Engineer: The target is a spore coat protein, and the site is a mostly helical surface mixing aromatic rings and methionines with polar and acidic groups. How does a binder cover the greasy parts without stranding the polar ones?

The target sequence is: MRQNEMWQPVLTELYNSLYGEQMVCSMSTELFHIPETQNLQGNSEMHASLVPASYHRVTATGSAQRLVNGESAPTIIATLVACIQNAERLDRDVHSGLLVMRDSAPAAFKPVLETIIRWQEHAELHLQKAKELTNQNIGAAPRVGYYTDLRHGKSCSCQRNRAVYY

The starting 65-residue minibinder is: ESLDIKEFRELGKERRIFYRALGEQMGLSPEEIEQILKNVDDAVQLIADSILTYKALNGIDPDAD

Modelled complex:
Amino acid sequence: MRQNEMWQPVLTELYNSLYGEQMVCSMSTELFHIPETQNLQGNSEMHASLVPASYHRVTATGSAQRLVNGESAPTIIATLVACIQNAERLDRDVHSGLLVMRDSAPAAFKPVLETIIRWQEHAELHLQKAKELTNQNIGAAPRVGYYTDLRHGKSCSCQRNRAVYY
Amino acid sequence: ESLDIKEFRELGKERRIFYRALGEQMGLSPEEIEQILKNVDDAVQLIADSILTYKALNGIDPDAD
């Protein structure tokens, strides 16, 4: 299977996840421009996690794009995996904060907060799909140096290094 | 601190430019990009409607500033 065919589905899911996450960012930022929402319970904590979750999504998307473009350094895959995991962890905090905000918000703002929560769910769904596809690609990858072991280029050509204990 | 409907619309316009660029990076068709832009427009309207509803419920003049 060609490398761009392996990684393009991951890139597609990450872009969809980033779209959902950016809708959360855009709508919550617009909502914070009014004084009645600036001090909602959960707001500070939600934004504290949303910013780094966004950073990790952008980095994961960039790493997936490099894989689609044919780059093969194992650090690119390691970065992709780590950023998906970090965004997933931070998404739990973003989601929890949005629920607290919705529960405490004036009734007039509850429908918009529910819409923001649906966009957060969209972002989480597509991040999970990107994670599943990434794990499938890692499990299917050939065991040559780029994908399995960077420490000493553990490709098929490195077998002689095991002949002595080193 | 007070709601500014003009400023709110301008921020939504900047968001549309961003989302068009995102859709282009995603390789989406023009029709798919237009749907993204509609979703942004709908989100801006929902926020504006929520603000107007809040002001009406609390006896606040919606035309202030």

Analyst: It lays two helices across the site. All structures and binding effects here, however plausible, are computed rather than measured.

Engineer: Each round makes swaps in the binder's parent sequence, the best design so far. How do S to R at position 50 and Y to F at position 54 change affinity?

Analyst: They are predicted to lower it sharply. On the binder's second helix, S50 rests against target F109, and Y54 against target E36, P106, A108 and F109. The variant cannot be placed reliably, so crowding by the long arginine is only an inference.

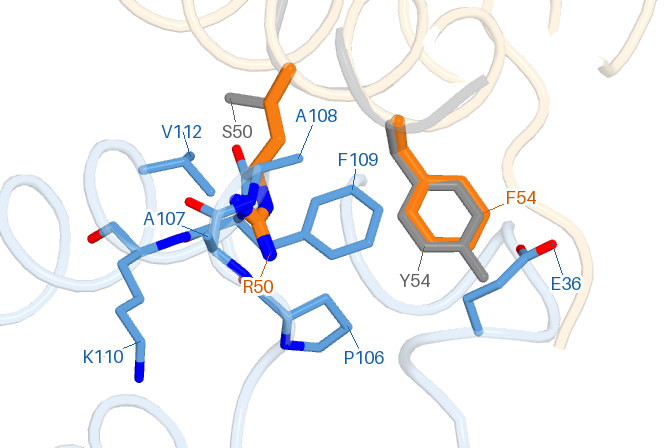
S to R at position 50 and Y to F at position 54, overlaid on the parent pose, with old side chains gray, new ones orange and target residues, including E36 and F109, blue. The close-ups each come from a single predicted structure, whose polar contacts are dashed; the discussion ignores those that don't recur across predictions.

Engineer: What happens with E to I at position 1 and Y to F at position 54?

Analyst: Predicted affinity falls. Position 1, in a loop, makes no lasting contact either way, and binder F54 keeps the tyrosine's neighbours. The contacts don't explain the loss.

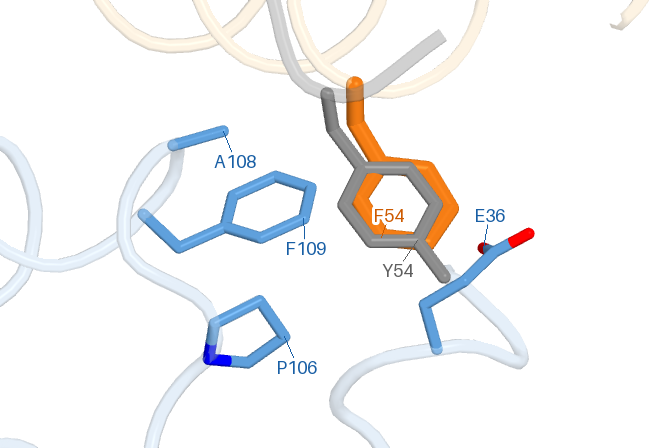
Y to F at position 54, with target E36, P106, A108 and F109.

Engineer: Do R to N at position 15 and Y to N at position 54 weaken or strengthen the grip?

Analyst: They weaken the modelled grip. Position 15, on the first helix, loses target S26. Binder N54 hydrogen-bonds to target E36 but leaves P106. Both shorter side chains may cover too little, although binder L46 and I51 gain contact with target P111 and F109, respectively.

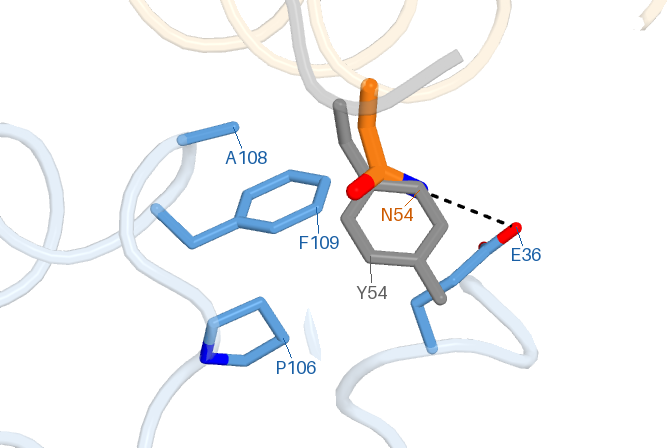
Y to N at position 54, with target E36, P106, A108 and F109.

Engineer: Would L to S at position 11 and Y to S at position 19 compromise the hold?

Analyst: Yes, severely, in the prediction, and no dependable arrangement emerges. Binder L11 only grazes target E30, but binder Y19 nestles against target Y19, Q22 and M23, hydrogen-bonding to S26 and the backbone of Q22 and M23. Losing that ring is the likelier cause.

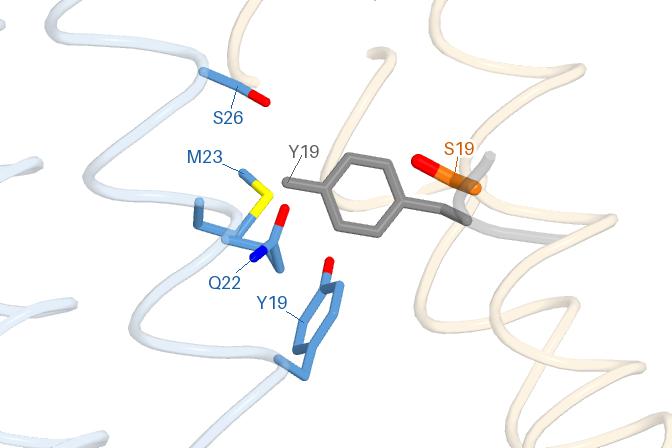
Y to S at position 19, with target Y19, Q22, M23 and S26.

Engineer: If N to M at position 39 and Y to W at position 54 were the only differences, would binding remain the same?

Analyst: No, it is expected to decrease greatly, with the docking uncertain. Binder N39 hydrogen-bonds to target Y19 and touches W119. Methionine cannot replace that bond, though its effect is not separated from that of the larger ring at 54.

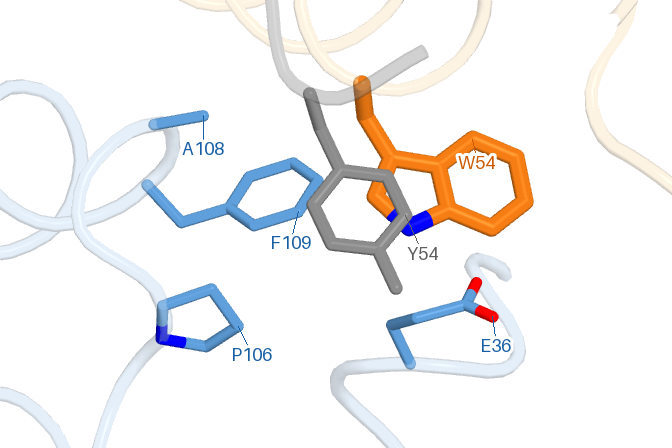
Y to W at position 54, with target E36, P106, A108 and F109.

Engineer: Does I to K at position 51 weaken binding?

Analyst: Yes, computed binding drops steeply, leaving no trustworthy complex. Binder I51 only brushes target I34 and F109, but lysine would presumably put a charge beside those nonpolar groups.

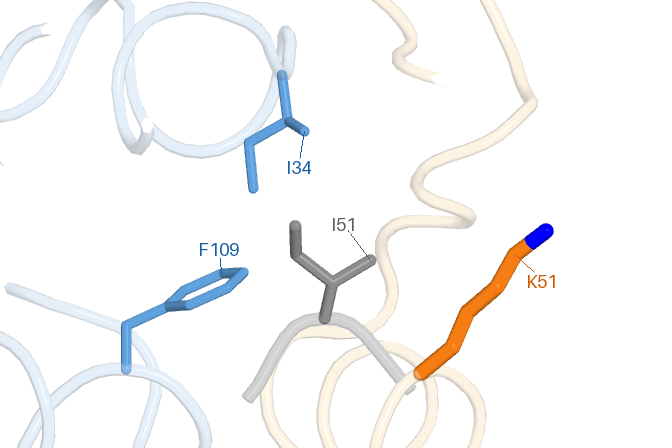
I to K at position 51, overlaid on the parent pose, with target I34 and F109.

Engineer: How does F to N at position 18 change affinity?

Analyst: Predicted affinity stays about the same. Binder F18 leans on target Q22, while asparagine has no stable partner, so that contact seems dispensable. The swap is not kept.

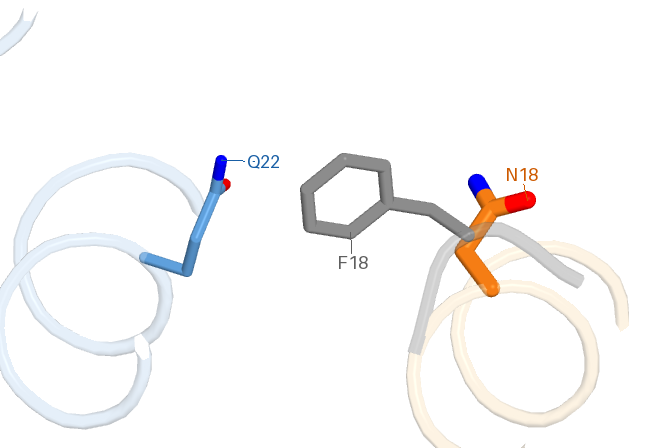
F to N at position 18, with target Q22.

Engineer: What happens when L to F at position 3 and S to F at position 50 are introduced?

Analyst: Modelled affinity falls a long way, and the binder finds no convincing seat. Binder L3 has no regular target contact, so suspicion falls on position 50, where a ring may not fit against target F109.

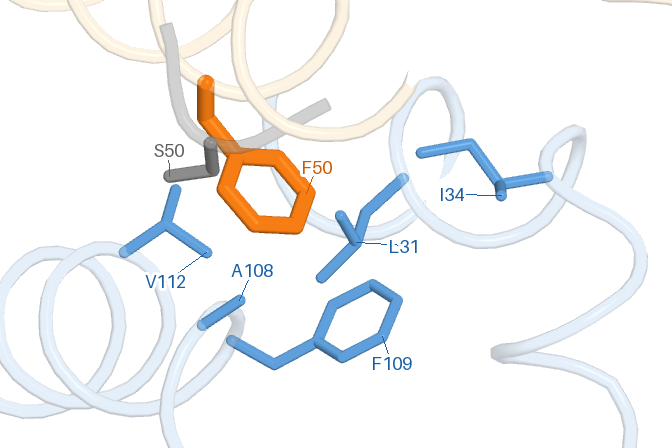
S to F at position 50, with target I34, A108, F109 and V112.

Engineer: Do F to Y at position 18 and A to I at position 43 weaken or strengthen the grip?

Analyst: They are predicted to weaken it greatly, with no reliable placement. Binder A43 sits against target M27. Isoleucine branches next to the backbone and may fit badly there, though the added hydroxyl at 18 could contribute.

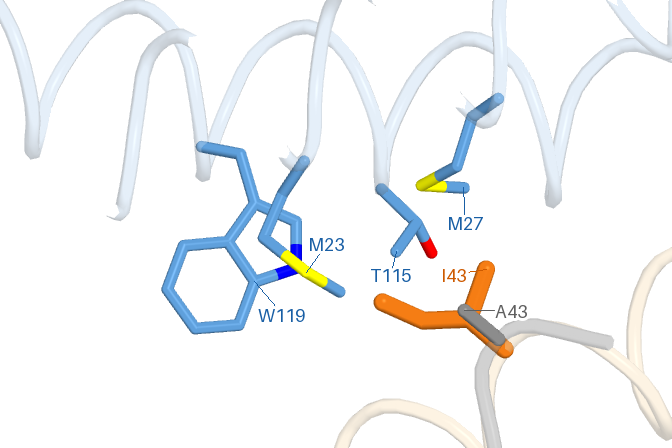
A to I at position 43, with target M23, M27, T115 and W119.

Engineer: Would L to R at position 11 compromise the hold?

Analyst: Unlikely; the predicted hold tightens greatly. Where leucine hardly reaches target E30, arginine forms a salt bridge with it and lies against target H33. Binder R15 also settles against E30. Pairing with that acid plausibly explains the gain, and this variant becomes the parent sequence.

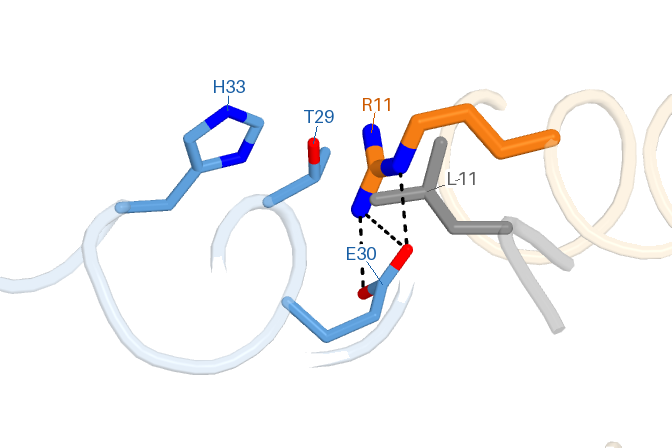
L to R at position 11, with target T29, E30 and H33.

Engineer: If I to M at position 36 were the only difference, would binding remain the same?

Analyst: No, computed binding decreases. Both side chains touch target Y19 from the second helix, so the contacts offer no explanation. Methionine may simply cost more to hold still.

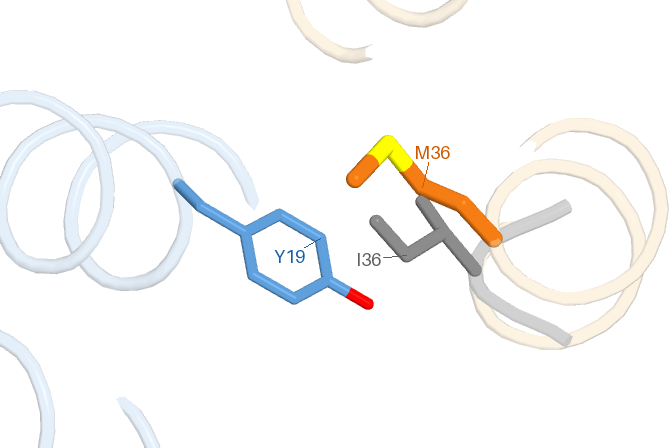
I to M at position 36, with target Y19.

Engineer: Do R to V at position 15 and L to V at position 22 weaken binding?

Analyst: Yes, heavily, as modelled, and the complex is poorly defined. In the parent sequence, R15 forms a salt bridge with target E30, and L22 contacts target Y15 and Y19. Valine is short, uncharged and less suited to helices, so either swap could hurt.

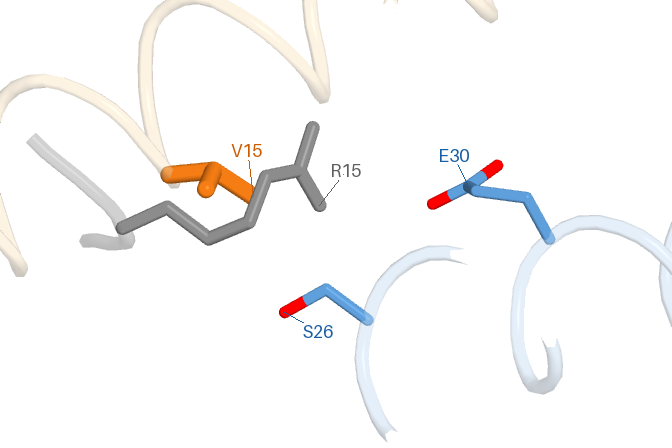
R to V at position 15, with target S26 and E30.

Engineer: How do Y to F at position 19 and Y to W at position 54 change affinity?

Analyst: They leave predicted affinity about level, so neither is carried forward. Binder F19 keeps the packing but loses the hydrogen bonds, W54 keeps the same neighbours, and S50 gains target V112. Both swaps may be neutral, or they may offset each other.

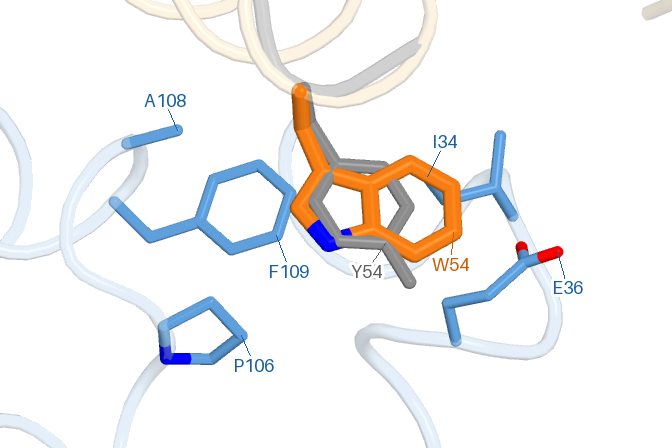
Y to W at position 54, with target I34, E36, P106, A108 and F109.

Engineer: What happens with N to W at position 39 and S to F at position 50?

Analyst: Expected affinity plunges, with no credible docking. Tryptophan probably disrupts the hydrogen bond to target Y19, and phenylalanine may crowd target F109. This round cannot divide the blame.

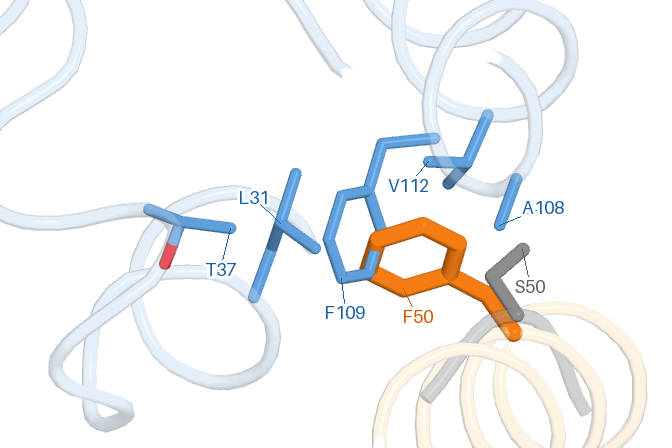
S to F at position 50, overlaid on the parent pose, with target A108, F109 and V112.

Engineer: Do R to P at position 11 and L to F at position 22 weaken or strengthen the grip?

Analyst: The computed grip is far weaker. Proline gives up the salt bridge to target E30 and contact with H33, and may distort the helix. Binder F22 keeps target Y19 but trades Y15 for L18 and Q22. Binder Q25 also loses a hydrogen bond to target Y15, and binder I51 loses target I34.

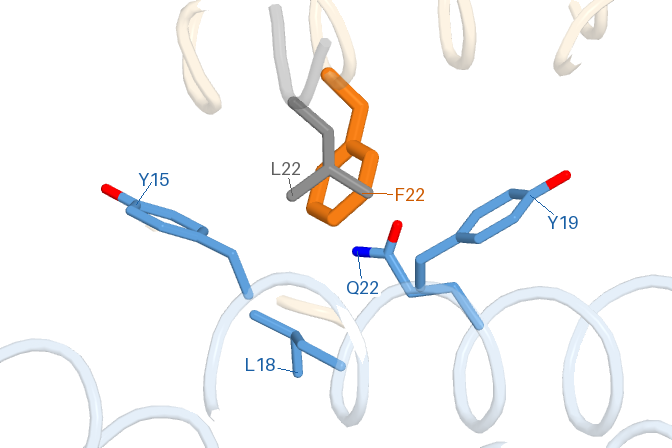
L to F at position 22, with target Y15, L18, Y19 and Q22.

Engineer: Would L to A at position 28 and A to M at position 43 compromise the hold?

Analyst: Unlikely; the modelled hold tightens, and both enter the parent sequence. Loop position 28 has no consistent contact either way, while binder M43 reaches target M23 and S26 as well as M27. An unbranched, flexible chain may fill space that isoleucine cannot, though neither swap is isolated. Binder R15, N39 and L46 gain target S26, W119 and P111, respectively, while binder Q25 loses its hydrogen bond to target Y15.

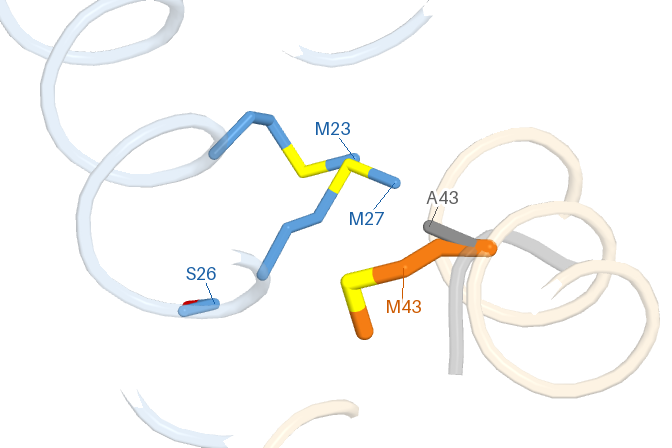
A to M at position 43, with target M23, S26 and M27.

Engineer: Do D to Q at position 4 and Y to W at position 54 weaken binding?

Analyst: No, they strengthen predicted binding, and both are kept. Position 4, previously without a stable contact, now skims target H33, I34 and P35. Binder W54 keeps target E36, A108 and F109 but leaves P106, and binder R15 loses its hydrogen bond to target S26. Removing a negative charge near an acidic surface may help, as may the broader ring.

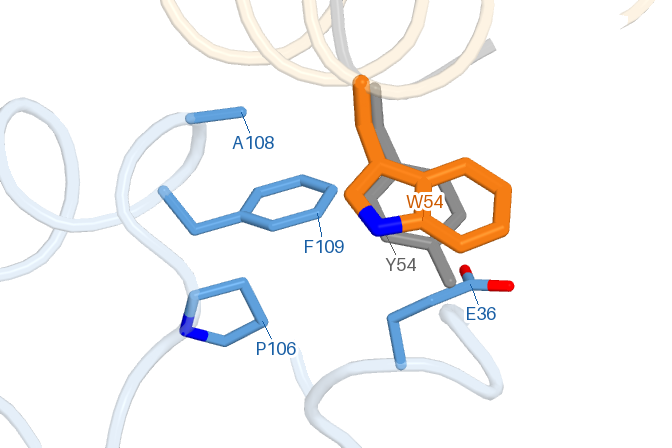
Y to W at position 54, with target E36, P106, A108 and F109.

Engineer: Which design ranks highest overall?

Analyst: That one, carrying Q4, R11, A28, M43 and W54. It is predicted to bind far better than the start, with a confidently modelled interface.

Its sequence is: ESLQIKEFRERGKERRIFYRALGEQMGASPEEIEQILKNVDDMVQLIADSILTWKALNGIDPDAD

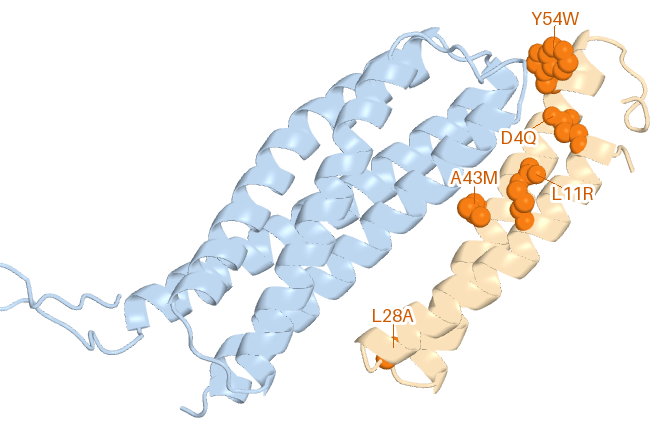
The final complex, with the target pale blue, the binder pale orange and side chains that differ from the start as orange spheres.

Engineer: What does this target want from a binder?

Analyst: The predictions favor positive charge facing target E30, from arginines at binder positions 11 and 15, with the clearest evidence for 11. They favor an aromatic ring at 19, leucine at 22 and isoleucine at 36 around target Y19, with binder N39 supplying a hydrogen bond. Along the second helix, nonpolar M43, L46, I47 and I51 cover the target's greasy patch, with a small residue at 50 and tryptophan or tyrosine at 54 beside target F109. The ring at binder position 18 appears optional.

They disfavor lysine at 51 and methionine at 36. Paired swaps suggest, less firmly, avoiding bulk at 39 and 50, serine at 19, proline at 11, and branching next to the backbone at 15, 22 and 43.